Substitutions in a helical minibinder against the thioesterase PaaI

The target was PaaI, a bacterial acyl-coenzyme A thioesterase. The site lay near the start of its chain, where a helix bearing aromatic and charged side chains runs beside a short loop and an acidic strand. All structures and binding effects described here were computed, and none was measured.

Target sequence: MSHNAWRNARAMYENDACAQAYGIDIIEMDEGVAVLTMTVTPQMLNGHKSCHGGQLFTLADTAFAYACNSQGLAAVASGCTIDFVRPAFAQDKLTATAQVRHQGKQTGVYDIEIVNQEHKTVALFRGKSHRIGGTITGEA

Starting binder, 82 residues: MSEVERAIERGREALRRDEAGTITREERKEAYSPLFRLMAEHHRAIAEIDARGARGEGDPEERERRMAALEEIIERARDIFP

Computed backbone of the complex, before any changes:
């Protein structure tokens, strides 16, 4: 059962040019759960030398995508919110933890928390997912 | 034995234990996550090479080595994640 979550993550990751370019690492997968890490690079910094909010959004949205597709049924984001709580800086190792809160037949609600290497909250994200039919590999 | 070979062997053992129902969630994480970490490290290195290449400071030989290493991991892990 949770091997299927890892199998689904691998299938997604192989075609996920965004996660690949960000060097995102997947460190935990289970049904409705994904834990990803990303190290903040100089290319991710804004003019104040903190990590751009869009980079934090990308990490959270990626964790959300792996969590809501973890059971193999194809799902997309239908809406989300993000709160930026604490800045992140170059070399920070960020951990995004995605956790299902509710999964209906078509829609789900997921919470994602990004923490830094000191386990302090950097961002909070809530995503609403919508299952679009079919599987993530295209098999029925 | 290389780091890739160790990660592949651990992943194959974890798959056998998964199928037998004798593995914990934490043991899965420890067994499967190194394969993703190794891939992510190569992708990150390639991205850094490409960023430098935009400034005329590229390294096409190292990029090729990284791509080949990545392709090896993907191919050898195919039986772990069919």
């Amino acid at each position: 059962m949770s091997h299927n979550a890892w199998r689904n993550a691998r299938a997604m990751y192989e075609n996920d040019a965004c996660a690949q370019a960000y060097g995102i690492d997947i460190i935990e997968m289970d049904e409705g759960v994904a834990v990803l890490t990303m190290t903040v690079t100089p290319q991710m910094l804004n003019g104040h030398k903190s990590c751009h909010g869009g980079q934090l959004f990308t990490l959270a949205d990626t964790a959300f995508a792996y969590a809501c597709n973890s059971q193999g049924l194809a799902a997309v984001a239908s809406g989300c919110t993000i709160d930026f709580v604490r800045p992140a800086f170059a070399q920070d190792k960020l951990t995004a933890t995605a956790q299902v809160r509710h999964q209906g037949k078509q829609t789900g609600v997921y919470d994602i928390e990004i923490v830094n290497q000191e386990h302090k909250t950097v961002a909070l994200f809530r995503g609403k997912s919508h299952r679009i039919g079919g599987t993530i590999t295209g098999e029925a | 034995m290389s780091e890739v070979e160790r990660a592949i062997e651990r992943g194959r053992e974890a798959l056998r234990r998964d199928e037998a129902g004798t593995i914990t969630r934490e043991e899965r994480k420890e067994a499967y996550s190194p394969l993703f970490r190794l891939m992510a490290e190569h992708h990150r290195a390639i991205a850094e090479i490409d960023a430098r290449g935009a400034r005329g400071e590229g390294d096409p030989e190292e990029r090729e080595r990284r791509m080949a290493a990545l392709e090896e991991i993907i191919e050898r892990a195919r039986d772990i994640f069919p």

The binder had three helices. The second lay across the site, from Arg25 near the target's Glu28 and Asp30 to Arg44 near its Gly23. Midway, binder Phe36 sat among the target's Trp6, Ala9, Arg10, Tyr13 and Ile26, and Phe81 approached the same patch from the third helix. Each variant was made from the best design so far, called the reference, and compared with it. Substitutions always refer to the binder.

The first variant combined R25Y and H43F in the second helix. Arg25 had formed salt bridges with the target's Glu28 and Asp30, and His43 had rested against its Tyr13 and Gln20. The variant ranked far worse, with no reliable placement on the target. Losing a positive charge beside the acidic strand may have mattered, as may losing the polar histidine ring, but the effects could not be separated.

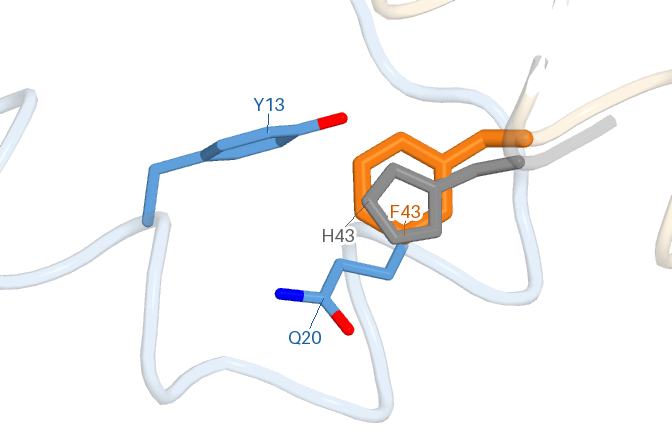
H43F beside target Tyr13 and Gln20, with the old side chain in gray, the new one in orange and target residues in blue. In every panel, a dashed line is a polar contact in that particular model; the text counts only contacts that most of the models share.

Next came L15R and E26R. Leu15, in the first helix, had touched the target's His3, while Glu26, in the second, had no lasting target contact. Predicted binding was much weaker, and the binding position became uncertain. Both substitutions added positive charge and one removed a hydrophobic contact, so either could have been responsible.

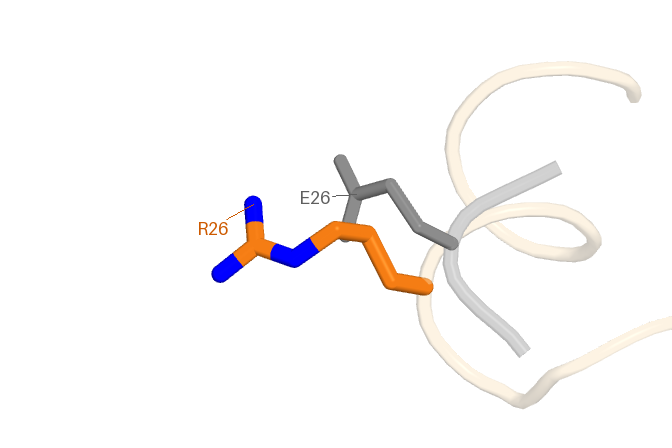
E26R, with no target residue near enough to be drawn.

H43F was then paired with F81Y. His43 had lain by the target's Tyr13 and Gln20. Phe81 had contacted its His3, Trp6, Arg7 and Arg10, with a backbone hydrogen bond to Arg10. This variant came out far behind in the prediction and had no dependable bound structure. A tyrosine hydroxyl might be hard to accommodate in that crowded patch, though H43F could equally have caused the loss.

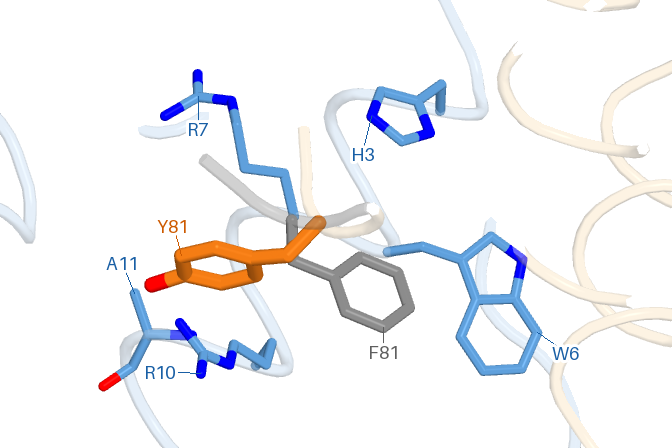
F81Y among target His3, Trp6, Arg7, Arg10 and Ala11.

D18Y and R44Y placed tyrosines at opposite ends of the interface, where Asp18 had touched the target's His3 and Arg44 its Gly23. The pair was computed to be strongly unfavorable, leaving the complex poorly defined. Each exchanged a charged side chain for a bulky ring, and neither could be blamed individually.

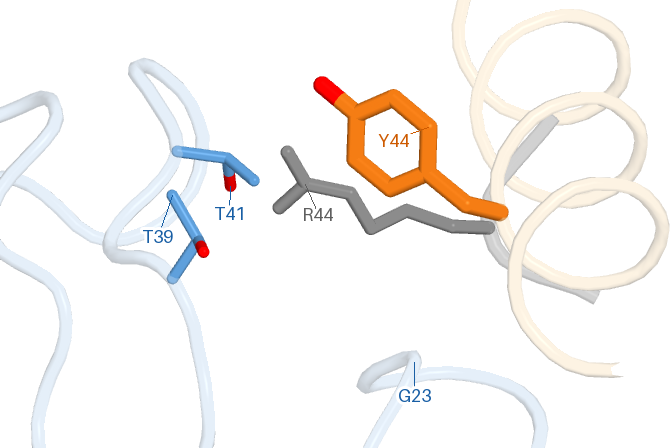
R44Y near target Gly23, Thr39 and Thr41.

F36I and R37K altered the middle of the second helix. Phe36 had occupied the patch around the target's Trp6 and Tyr13, and Arg37 had leaned on the target's Asp25, with a hydrogen bond involving the backbone. The result was a far poorer predicted binder that found no clear position. The shorter, branched isoleucine probably could not fill the space of a flat ring, although the lysine may also have contributed.

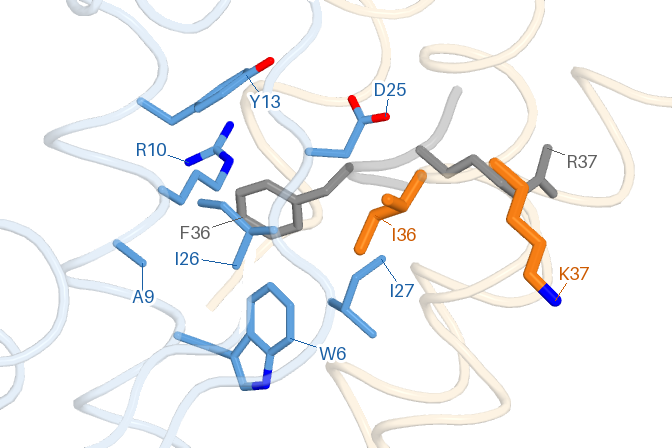
F36I and R37K with target Trp6, Ala9, Arg10, Tyr13, Asp25, Ile26 and Ile27.

R44N was tested alone, changing the arginine that lay against the target's Gly23. It ranked far worse, and no trustworthy complex emerged. That modest contact hardly explained so large an effect. The arginine's reach and charge, which asparagine lacks, may have counted near the target's Asp25.

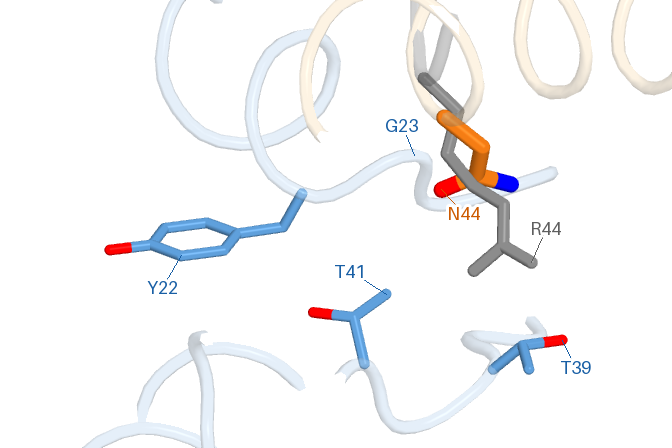
R44N near target Tyr22, Gly23, Thr39 and Thr41.

M39F replaced a second-helix methionine that had touched the target's Tyr13. The variant came out ahead in the prediction and became the reference. Phe39 lay against the target's Arg10 and Glu14, where a rigid ring plausibly covered the long side chains better than flexible methionine had. Elsewhere, binder Arg28 gained a salt bridge to target Asp30, Tyr32 settled against His3, and Asp79 gained a backbone hydrogen bond with Arg7. Binder Lys29 lost its salt bridge to Glu28, and Arg37 no longer leaned on Asp25.

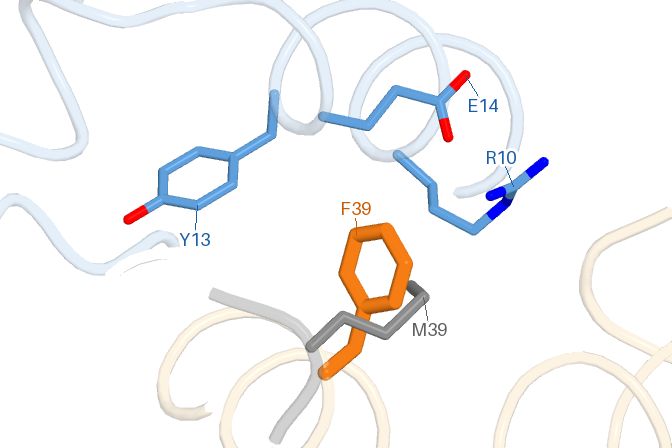
M39F beside target Arg10, Tyr13 and Glu14.

R28M and R44Y were tried on this new reference. Arg28 had hydrogen-bonded to the target's Ser2 and paired with its Asp30. Arg44 had by now become well connected, with hydrogen bonds to the target's Tyr13 and the backbone of Ile24, a salt bridge to Asp25, and contact with Gln20 and Gly23. Predicted binding was much weaker, with no settled arrangement of the two proteins. Tyrosine could hardly reproduce that polar network, consistent with the earlier variants at position 44, but R28M was also present.

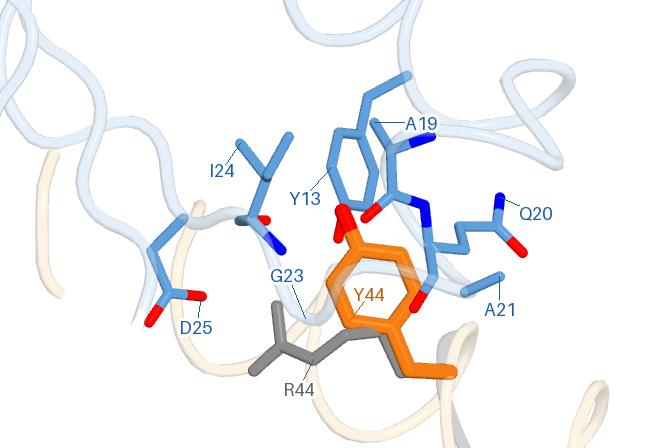
R44Y with target Tyr13, Gln20, Gly23, Ile24 and Asp25.

R25K and S33L followed. Arg25 had contacted the target's Glu28, Asp30 and Val33, forming a salt bridge with Glu28, and Ser33 had touched its Trp6 and Ile27. The variant ranked about level, so the reference stayed. Lys25 paired with target Asp30, and Leu33 kept the serine's partners. The binder's Leu15 and Asp18 lost touch with target His3, and its Arg28 no longer rested on Ser2. Lysine apparently still met the strand's need for positive charge, while leucine brought no evident gain, although opposing effects could have cancelled.

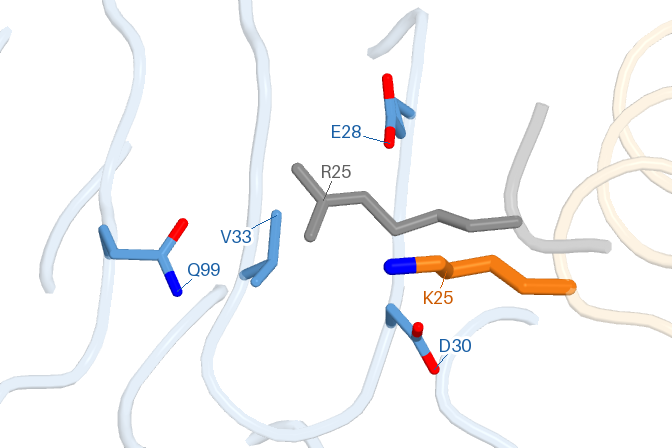
R25K near target Glu28, Asp30, Val33 and Gln99.

E72R and P82A changed the end of the binder. Glu72, in the third helix, had no stable target contact. The terminal Pro82 had touched the target's Arg7 and made a backbone hydrogen bond with its Arg10. This was a better predicted binder, and both substitutions were carried forward. Arg72 stayed clear of the target, and Ala82 only grazed Arg7. Along the strand, binder Arg25 paired with Asp30 as Arg28 let go of it, and Lys29 regained Glu28. Binder Phe36 and Ala40 lost contact with Tyr13, with Ala40 now meeting Asp25. The new residues' own contacts did not explain the gain, which may have come from a small shift in the binder's seating.

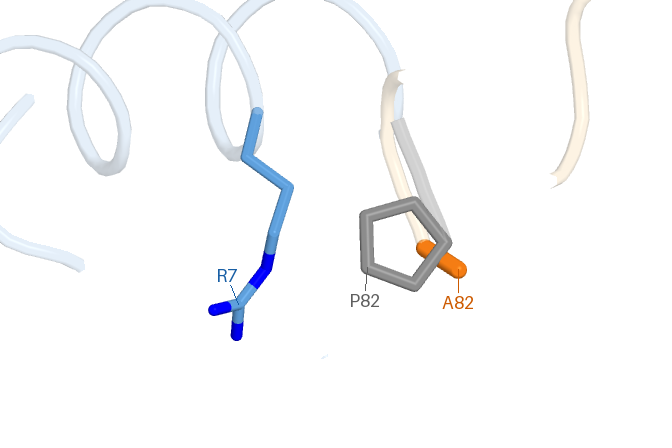
P82A beside target Arg7.

R28M was next combined with H43N. Arg28 had touched and hydrogen-bonded to the target's Ser2, and His43 had sat against its Tyr13 and Gln20. The variant fell far behind in the prediction and could not be placed with confidence. Contacts at two distant points on the second helix had been altered together, leaving the cause open.

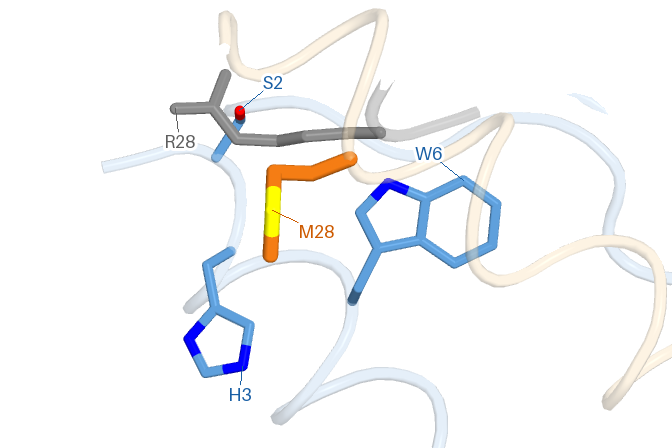
R28M near target Ser2, His3 and Trp6.

Another variant joined E19D to R28M. Glu19, in the first helix, had no persistent target contact, while Arg28 had bonded to the target's Ser2. It ranked far worse, again without a reliable complex. Aspartate favors helices less than glutamate does and might have disturbed the binder itself, but the contacts offered no clear explanation.

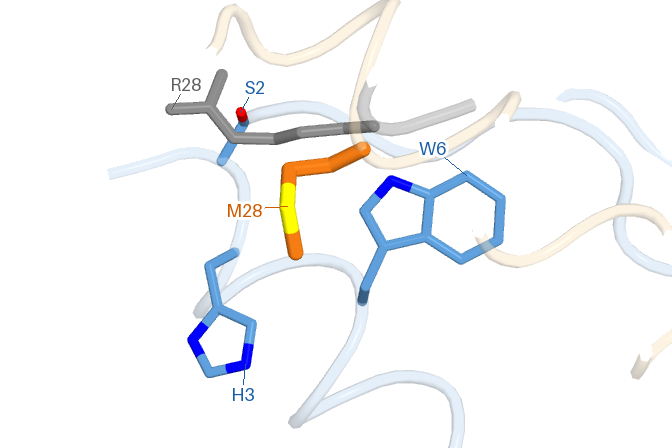
R28M with target Ser2, His3 and Trp6.

D18N and A47V were small changes at the edges of the interface. Asp18 had contacted the target's His3, and Ala47, in the second helix, had only brushed its Ala21. Together they were computed to be strongly unfavorable, and the binding position was unresolved. Branched valine might have strained the helix or crowded the target, or the lost charge might have mattered; such light contacts did not account for the size of the drop.

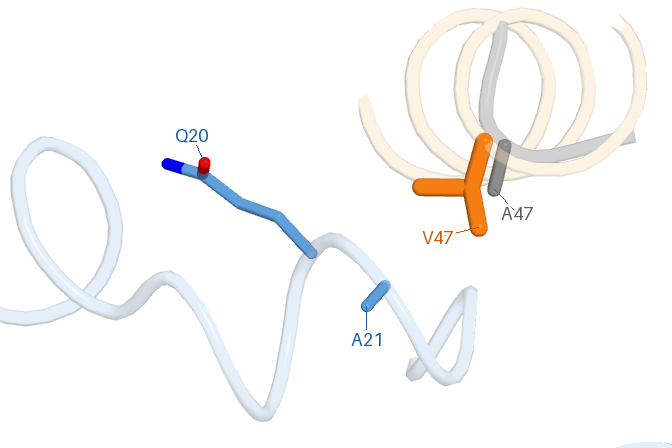
A47V near target Gln20 and Ala21.

E26R was then tried with R28M. Glu26 had made no steady target contact, and Arg28 had held its hydrogen bond to the target's Ser2. Predicted binding was weaker, and the reference was kept. Arg26 found no partner, while Met28 lay against the target's Ser2 and His3. Binder Phe36 and Ala40 regained Tyr13 and Phe39 gained Glu14, but Ser33 lost Ile27, Ala40 lost Asp25 and His43 lost Tyr13. Methionine could evidently fit here, so the cost may have lain with the other substitution.

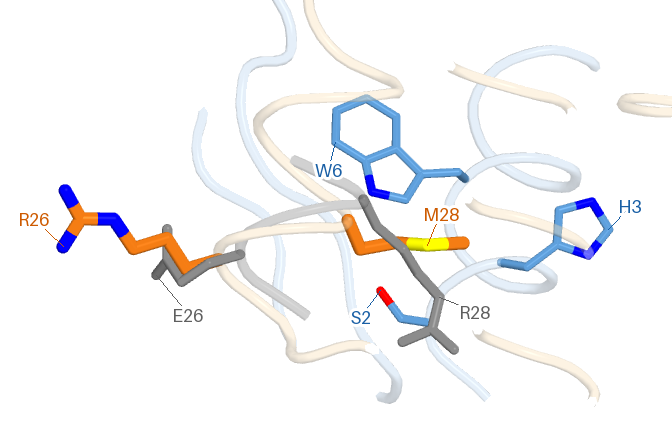
R28M and E26R, with target Ser2, His3 and Trp6.

E26R was also made alone, reversing the charge of that same non-contacting glutamate. It ranked worse. Arg26 again had no lasting partner, and the only contact lost was between binder Ala40 and target Asp25. The effect was probably indirect, perhaps through repulsion among the binder's nearby Arg25, Arg28 and Lys29. It also suggested that E26R had contributed to the losses of the earlier variants containing it.

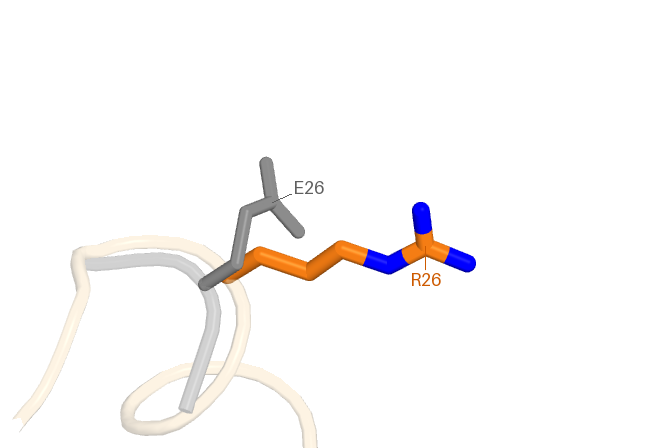
E26R, with no target residue close enough to appear.

R28M was then paired with M67K. Arg28 had bonded to the target's Ser2, and Met67, in the third helix, had no regular target contact. The variant came out ahead in the prediction and became the reference. Met28 rested against the target's Ser2 and His3, while Lys67 stayed away from the interface. Binder Phe36 and Ala40 gained Tyr13 and Phe39 gained Glu14, whereas Asp18 lost His3, Ala40 lost Asp25 and His43 lost Tyr13. Methionine may have suited the histidine ring, and lysine the binder's own surface. Since R28M had appeared in several losing variants and neither substitution was tested alone, the credit belonged to the pair.

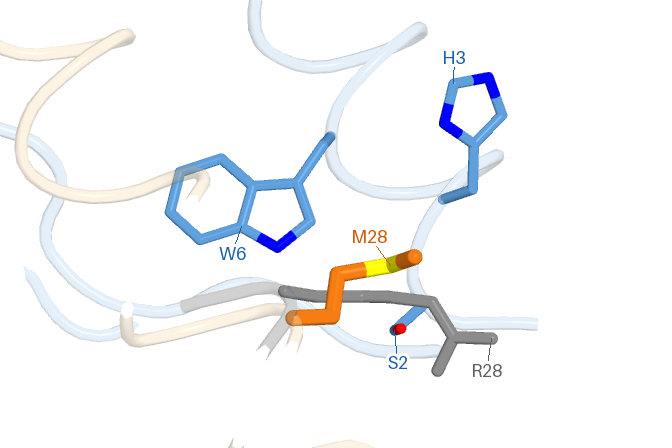
R28M alongside target Ser2, His3 and Trp6.

H43N was made by itself, at a histidine that now lay against the target's Glu14. It was a far poorer predicted binder. Asn43 only skimmed the target's Glu14 and Gln20. Binder Phe39 lost Glu14, Arg44 lost its hydrogen bond to the backbone of Ile24, and Phe81 lost its backbone hydrogen bond with Arg10. The histidine seemed to help seat its neighbors in a way the smaller amide could not. Both variants containing the larger H43F had also lost heavily, so the ring's shape and polarity may both have mattered.

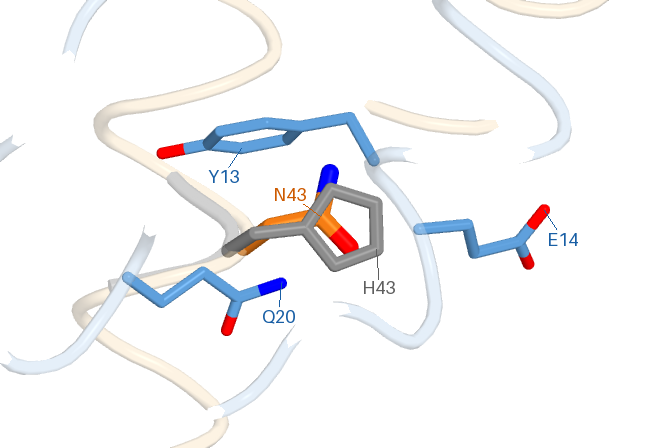
H43N near target Tyr13, Glu14 and Gln20.

The best design overall carried R28M, M39F, M67K, E72R and P82A. It ranked far better than the starting binder, and its interface was predicted with confidence.

Final sequence: MSEVERAIERGREALRRDEAGTITREEMKEAYSPLFRLFAEHHRAIAEIDARGARGEGDPEERERRKAALERIIERARDIFA

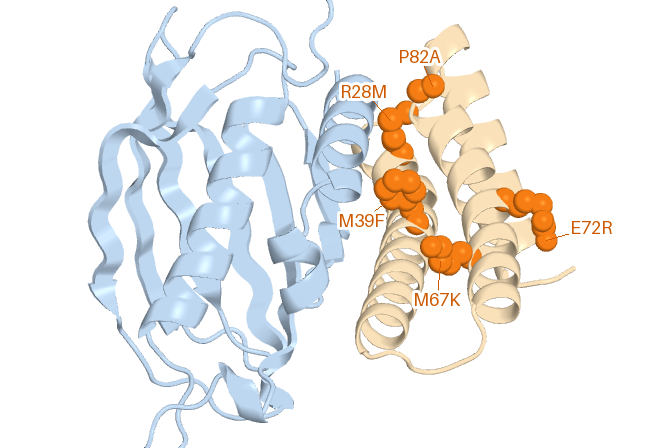
The final complex, with the target in pale blue, the binder in pale orange and the side chains that differ from the start as orange spheres.

The predictions favored an aromatic center on the binder, facing the target's first helix. Binder Tyr32 met His3 and Trp6, Phe36 filled the patch between Trp6, Tyr13 and Ile26, Phe39 covered Arg10, Tyr13 and Glu14, and Phe81 lay against Trp6 and Arg10. Of these, only the value of Phe39 was shown by a single substitution.

Around that center, the predictions favored positive side chains facing the target's acids: arginine or lysine at binder position 25 for Asp30, Lys29 for Glu28, and Arg78 for Glu14, despite its nearness to Arg10. They especially favored keeping binder His43 and Arg44, the latter reaching the target's Tyr13, Ile24 backbone and Asp25. Position 33 appeared to accept serine or leucine, and methionine at 28 was favored only together with Lys67. The clearest things to avoid were asparagine at 43 or 44 and arginine at 26. Aromatic replacements at 25, 43 or 44, isoleucine at 36 and tyrosine at 81 were also disfavored, though only in combination with other substitutions.